Client: The target is a DUF3861 domain-containing protein from Pleomorphomonas, possibly just one domain of it, and the binder is a nanobody.

Target sequence: MPNAKENILAKHRFRVTVDAVPEAAERPLSFEFDSHDDLIALADRLGKTGDDDLLFLVGLKLFGEALLARRDDPLFKDFRPHFGELMKAIKGRRD

Starting design: QVQLQESGGGLVQPGGSLRLSCAASGTSVDIFAMGWYRQAPGKERELVASIGEFGTTEYAESVEGRFTISRDNVKNTLYLQMNSLKPEDTAMYYCRDFGSGSWGQGTQVTVSS

Computed backbone of the complex, before any changes:
């Protein structure tokens, strides 16, 4: 398999754990991923501390990284430009 | 269709500087991560600098402190400022949009006395 370092320099690698509340799951989900941004530093810089803000930011970053990993997946072939338009809107930019 | 066009390469003496440009169309330079790669003769193409969609920059150890990746959202252009150039930096340099996987055609950088 290709070395992950060939596509990302000086990795920002994170662990995601999804567990149930109020009762912990027997088998919570856990996975690691590489990110092109430092997600924790980004959250701090943007002042995101509440659950709704973190849900959006973390969800956005996870999905964005998944889109890059799946760039050849025909499921997303026609969608990717729309994600780009969402990113522009989030950044307050116009075409 | 994402299109990327590099420019700014050339012949330079050791210790010199160059700024590479990558003009983009069909995408914005700040909505997906992007990177600069280089390929020297007989070697594999290697990633030397990247910038995340939220601005995090990363560099290969061999260029850390000498190269700076940046972008201009108005001109829709990705840059690589290369300072303190060494003969081992001689290579064809390519930009890549990680969202589409697209490559530019490359611009040659040659560092020799």

How does the nanobody sit?

Consultant: Every structure and binding effect here is computed and would need experimental confirmation. Numbering is sequential along each chain, not by an antibody scheme.

In CDR1, Ile31 and Phe32 lie against the target's helices around Phe83 and Met87. In CDR2, residues 53 to 56 hydrogen-bond to the target's loop residue Asp37, while Phe54 lies among its Leu42, Leu60 and Met87. In CDR3, Phe98 touches the target's His36 and Leu68. Each trial mutates the template, meaning the best design so far.

Client: Does G52R, in CDR2, improve predicted affinity?

Consultant: No, predicted affinity drops sharply. Gly52 only grazes the target's His36 and Asp37, and arginine gives no reliable pose. A positive charge might seem to suit Asp37, but there is probably no room for the side chain.

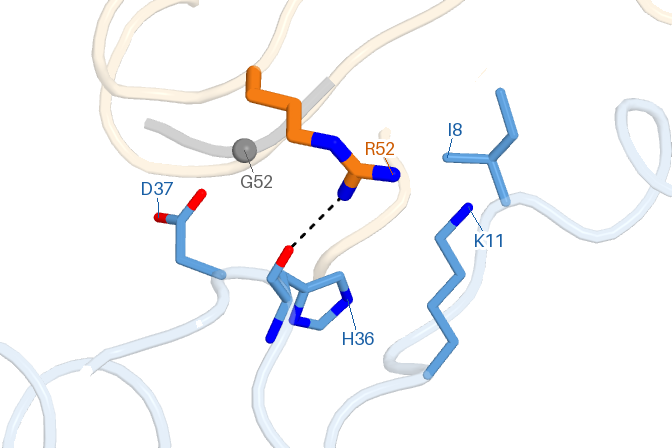
G52R near the target's His36 and Asp37, with old side chains gray, new ones orange and target residues blue. Here and below, any dashes link polar atoms that lie close in one sampled model; some don't hold up in repeat predictions, and the text doesn't count them.

Client: If the template acquires S28T and D30S in CDR1, which way would predicted binding move?

Consultant: Downward, most likely. Ser28 hydrogen-bonds to the target's Lys88, and Asp30 forms a salt bridge with its Lys91. The mutant has no dependable pose. Losing the charge pair may matter, but the two effects cannot be separated.

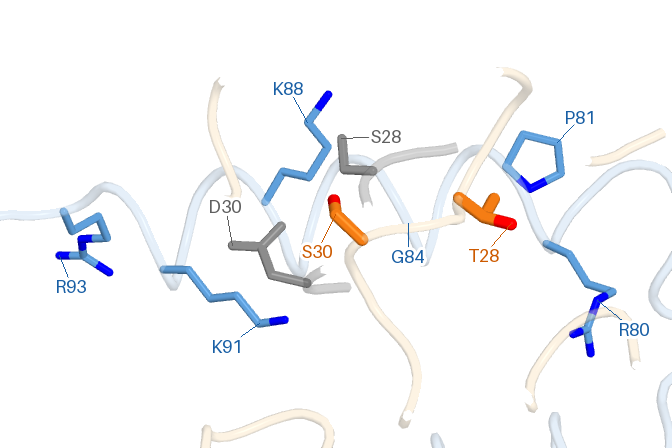
S28T and D30S with the target's Lys88 and Lys91.

Client: Do G52H and F54I weaken or strengthen the modelled grip?

Consultant: They weaken it greatly in the prediction, leaving the pose uncertain. Histidine adds bulk at 52 again, while isoleucine removes the ring that reaches the target's Leu42, Leu60 and Met87. Either could be responsible.

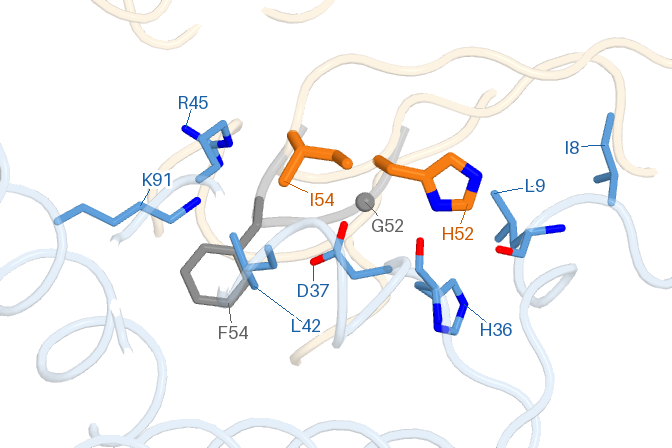
G52H and F54I with the target's His36, Asp37 and Leu42.

Client: Is affinity expected to improve with T56S in CDR2 and G99A in CDR3?

Consultant: Yes, predicted affinity improves, and both enter the template. Ser56 keeps threonine's hydrogen bonds to the target's Asp37 and Asp38 but stops touching His12. Ala99 loses glycine's backbone bond to the target's Arg80, and the binder's Asp30 loses its salt bridge. These contacts don't explain the gain.

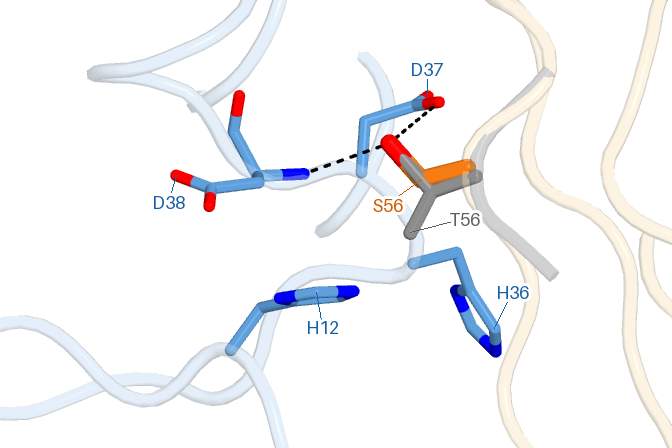
T56S with the target's His12, Asp37 and Asp38.

Client: With G52L and the CDR3 mutation R96Y, where would computed binding go?

Consultant: Far downward, most likely, with no trustworthy pose. Tyrosine removes a positive charge near the target's Arg71, which looks helpful. However, every larger residue tried at 52 accompanies a steep fall, so I suspect the leucine.

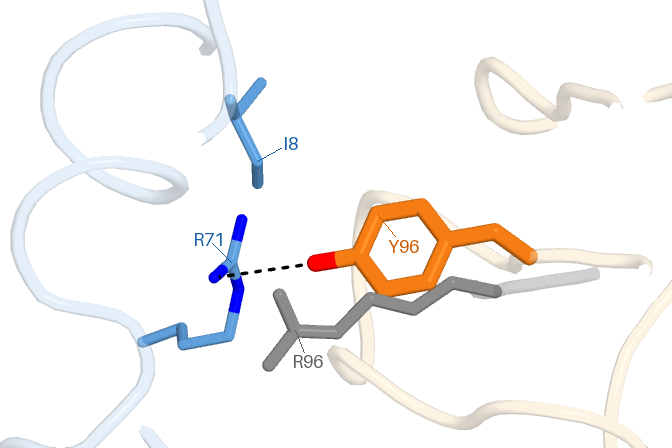
R96Y with the target's Ile8 and Arg71.

Client: Does Y59A, in CDR2, loosen or tighten the predicted grip?

Consultant: It tightens the predicted grip and is carried forward. Tyr59 hardly touches the target's Lys11, whereas Ala59 hydrogen-bonds to it through the binder's backbone. Removing the ring may let this stretch settle against the target's loop.

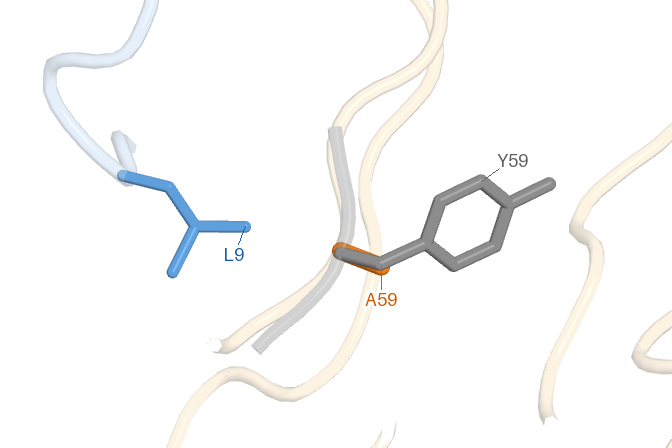
Y59A beside the target's Leu9.

Client: Does G101M, in CDR3, raise computed affinity?

Consultant: No, computed affinity falls steeply. Methionine rests on the target's Arg71, which glycine only brushes, but framework residue Leu47 loses contact with the target's Asn7 and Ile8. The added bulk may shift the nanobody off that segment.

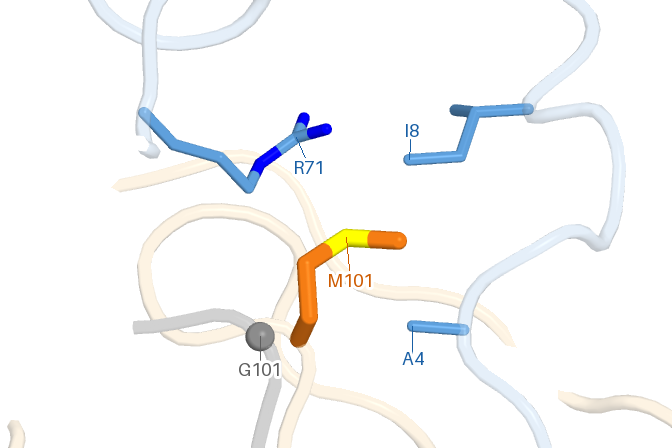
G101M with the target's Ile8 and Arg71.

Client: Suppose the template takes F32L and E53F. Which way would predicted binding move?

Consultant: Strongly downward, most likely, and no clear pose emerges. Phe32 covers the target's Arg80, Phe83 and Gly84, while Glu53 pairs with its Lys61. Losing either the broad ring or the salt bridge could account for it.

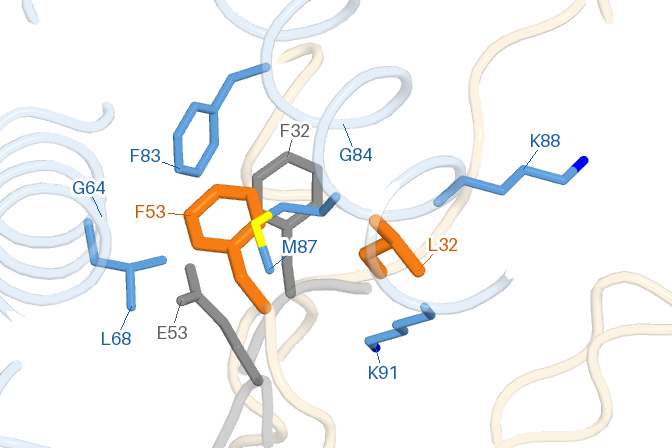
F32L and E53F with the target's Phe83, Gly84 and Met87.

Client: Do F54W and S56T weaken or strengthen the computed grip?

Consultant: Neither, the computed grip is essentially unchanged, so the template stays. Trp54 gives up the target's Leu60 and Lys61 and picks up Ile90 and Lys91. Thr56 keeps serine's hydrogen bonds and touches the target's His12 again. It looks like an even trade.

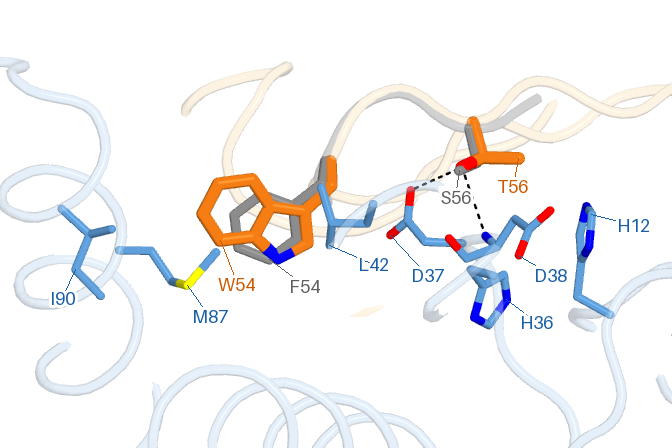
F54W and S56T with the target's His12, Asp37, Met87 and Ile90.

Client: Does F32Y improve predicted affinity?

Consultant: Yes, predicted affinity rises, and Tyr32 joins the template. The ring still covers the target's Arg80, Phe83 and Gly84, and tyrosine adds hydrogen bonds to the backbone of Arg80 and Gly84. Anchoring the ring this way plausibly helps. The binder's Thr57 also gains a backbone bond to the target's His12.

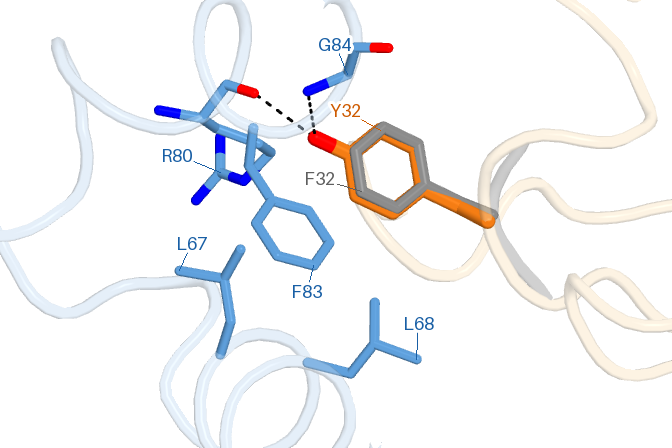
F32Y with the target's Arg80, Phe83 and Gly84.

Client: With A33H in CDR1 and E58W in CDR2, where would modelled binding head?

Consultant: Far downward, most likely, without a reliable pose. Ala33 sits against the target's His36, where histidine may be crowded. Glu58 hydrogen-bonds to the backbone of the target's Leu9, Ala10 and Lys11, a pattern tryptophan is unlikely to reproduce. Neither mutation can be singled out.

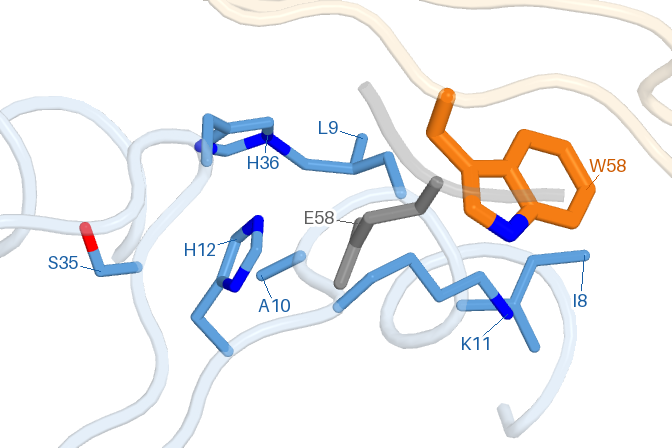
E58W with the target's Leu9, Ala10, Lys11 and His12.

Client: Do S56G and T57V loosen or tighten the expected grip?

Consultant: They loosen it greatly in the prediction. Without the hydroxyl, Gly56 keeps only a backbone bond to the target's Asp37. Val57 loses threonine's backbone bond to the target's His12, and the binder's Gly55 also lets go of Asp37. The polar network seems to unravel, though the blame may be shared.

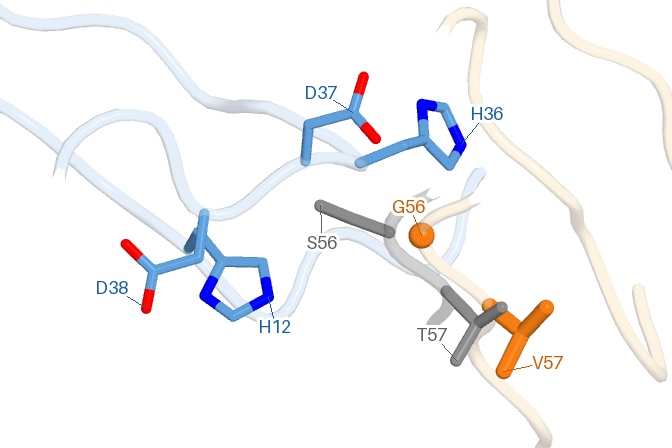
S56G and T57V with the target's His12, Asp37 and Asp38.

Client: Do Y32W and A99G raise computed affinity?

Consultant: Yes, computed affinity improves, and both are kept. Trp32 gives up tyrosine's hydrogen bonds but extends to the target's Leu67 and Leu68 while still covering Arg80, Phe83 and Gly84. Residue 99 barely meets the target either way. Wider hydrophobic contact is a plausible reason, although the tryptophan is not tested alone.

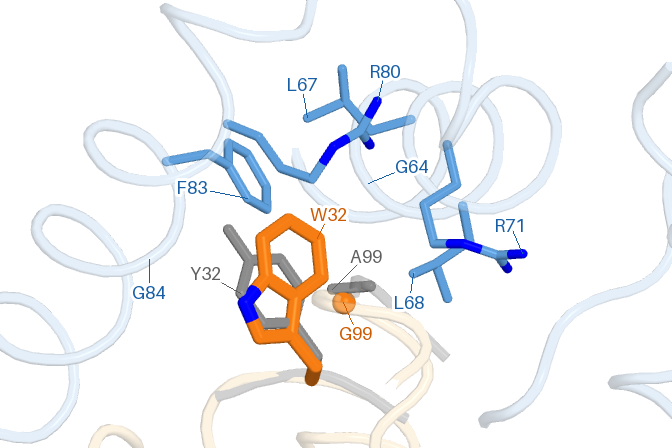
Y32W and A99G with the target's Leu67, Leu68, Arg80 and Phe83.

Client: If the template acquires E53M, which way would predicted binding move?

Consultant: Sharply downward, most likely. Methionine keeps the backbone bonds to the target's Asp37 and Lys91 and adds contact with Gly64, Leu68 and Phe83, but loses the salt bridge to Lys61. That charge pair apparently outweighs both the new packing and glutamate's closeness to the target's acidic Asp37 and Glu65.

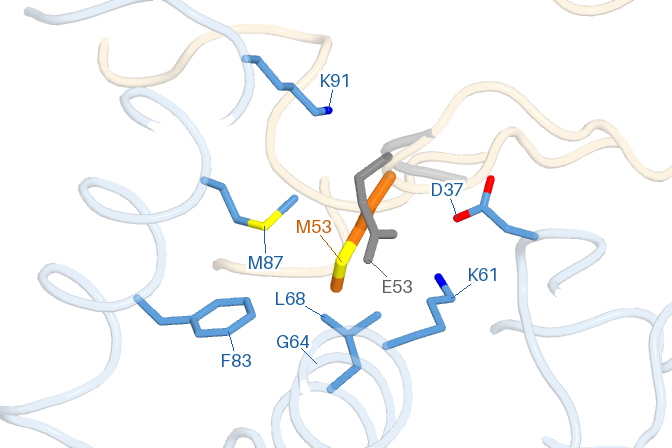
E53M with the target's Lys61, Leu68, Phe83 and Met87.

Client: Does F54W by itself weaken or strengthen the modelled grip?

Consultant: Neither, the modelled grip holds steady, and Phe54 stays. Tryptophan keeps the backbone bonds to the target's Asp37 and Arg45, trading Leu60 and Lys61 for Ile90. The site seems to accept either ring. Since adding S56T also made little difference, serine and threonine may be nearly equivalent at 56.

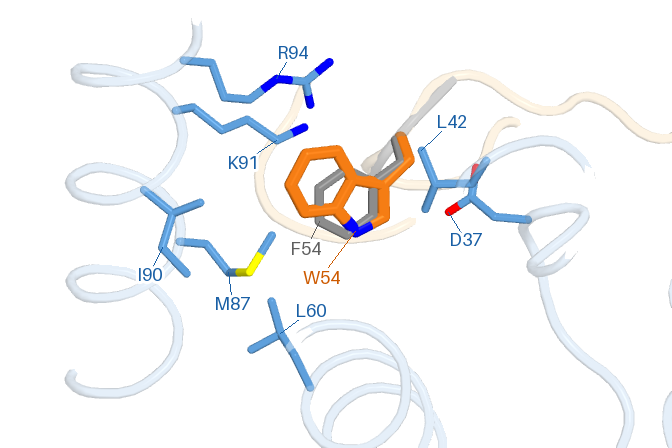
F54W with the target's Leu42, Leu60, Met87 and Ile90.

Client: Do S28H and F98W improve predicted affinity?

Consultant: No, predicted affinity drops. His28 reaches the target's Lys88, Arg93 and Asp95, where serine only skims Lys88. Trp98 gains a backbone bond to the target's Arg71 but leaves His36. Meanwhile the binder's Ile31 and Trp32 lose the target's Gly84 and Leu67, respectively. New contacts at the edge may come at the expense of central ones.

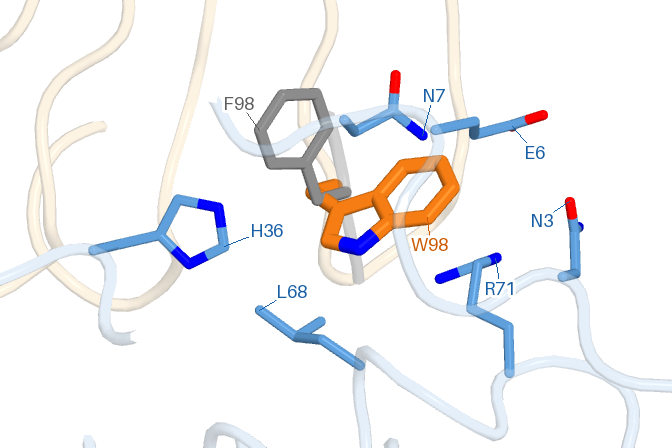
F98W with the target's Asn7, His36, Leu68 and Arg71.

Client: With G99L, where would computed binding go?

Consultant: Far downward, most likely, and the pose becomes uncertain. Gly99 lies just off the target's Leu68, Arg71 and Arg80. Alanine is tolerated here in earlier templates, so leucine probably exceeds the space available.

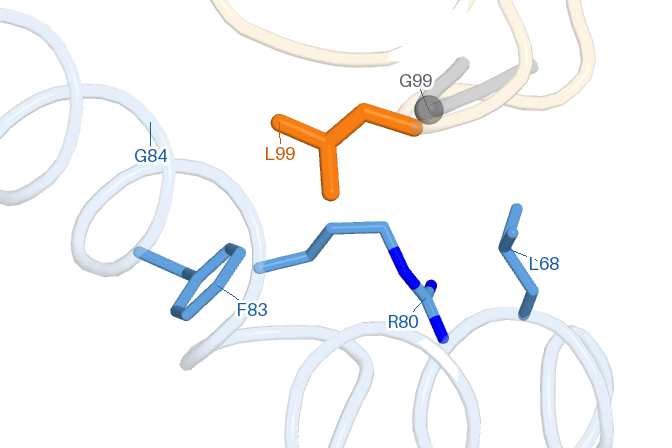
G99L with the target's Leu68, Arg80 and Phe83.

Client: Do A33H and A59F weaken or strengthen the predicted grip?

Consultant: They weaken the predicted grip greatly. His33 still touches the target's His36, and Phe59 makes a backbone bond to its Lys11. Despite some gains elsewhere, the binder's Trp32, Leu47 and Glu53 each lose a contact. Crowding at 33 would fit both trials with that histidine, but restoring a ring at 59 could also hurt.

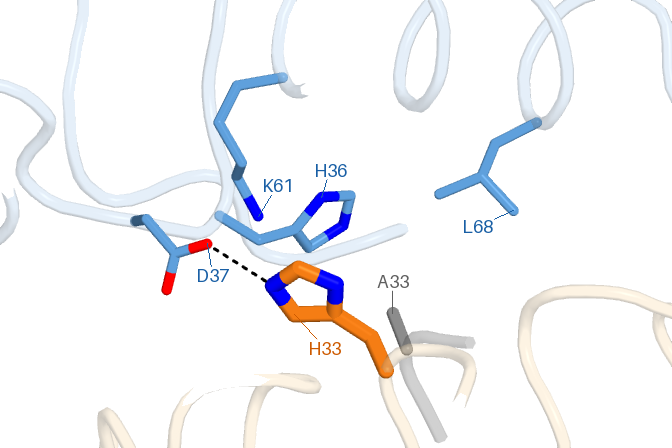
A33H with the target's His36, Asp37 and Leu68.

Client: Which design comes out best overall?

Consultant: The template produced by Y32W and A99G. It differs from the start by F32W, T56S and Y59A, and is predicted to bind far better, with a confidently modelled interface.

Final design: QVQLQESGGGLVQPGGSLRLSCAASGTSVDIWAMGWYRQAPGKERELVASIGEFGSTEAAESVEGRFTISRDNVKNTLYLQMNSLKPEDTAMYYCRDFGSGSWGQGTQVTVSS

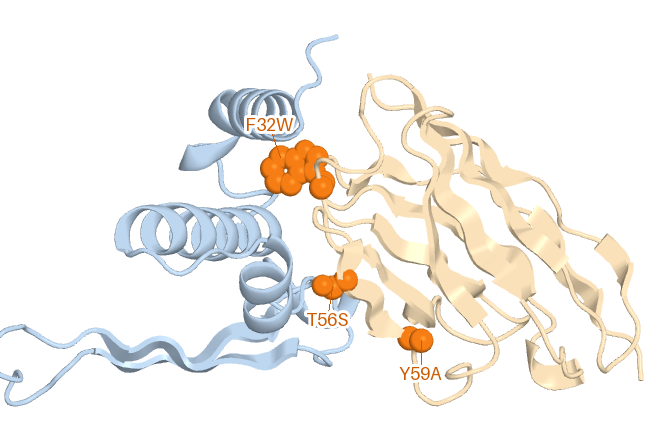
The whole final complex, with the target pale blue, the binder pale orange and side chains that differ from the start as orange spheres.

Client: What does this target want from a binder?

Consultant: The predictions favor two aromatic anchors. Binder position 32 does best with tryptophan, spanning the target's Leu67, Leu68 and Phe83. Position 54 takes phenylalanine or tryptophan against the target's Leu42 and Met87.

Around them, the predictions favor polar partners: glutamate at 53 for the target's Lys61, and serine or threonine at 56 for its Asp37 and Asp38. Asp30, Thr57, Glu58 and Phe98 also look worth keeping in the binder, though each is changed only alongside another mutation.

Elsewhere, small side chains are favored: glycine at 52 and 101, glycine or alanine at 99, and alanine at 59 and probably 33. Avoid filling those positions with bulk or trading the salt bridge at 53 for hydrophobic contact, since extra contacts alone do not mean better predicted binding.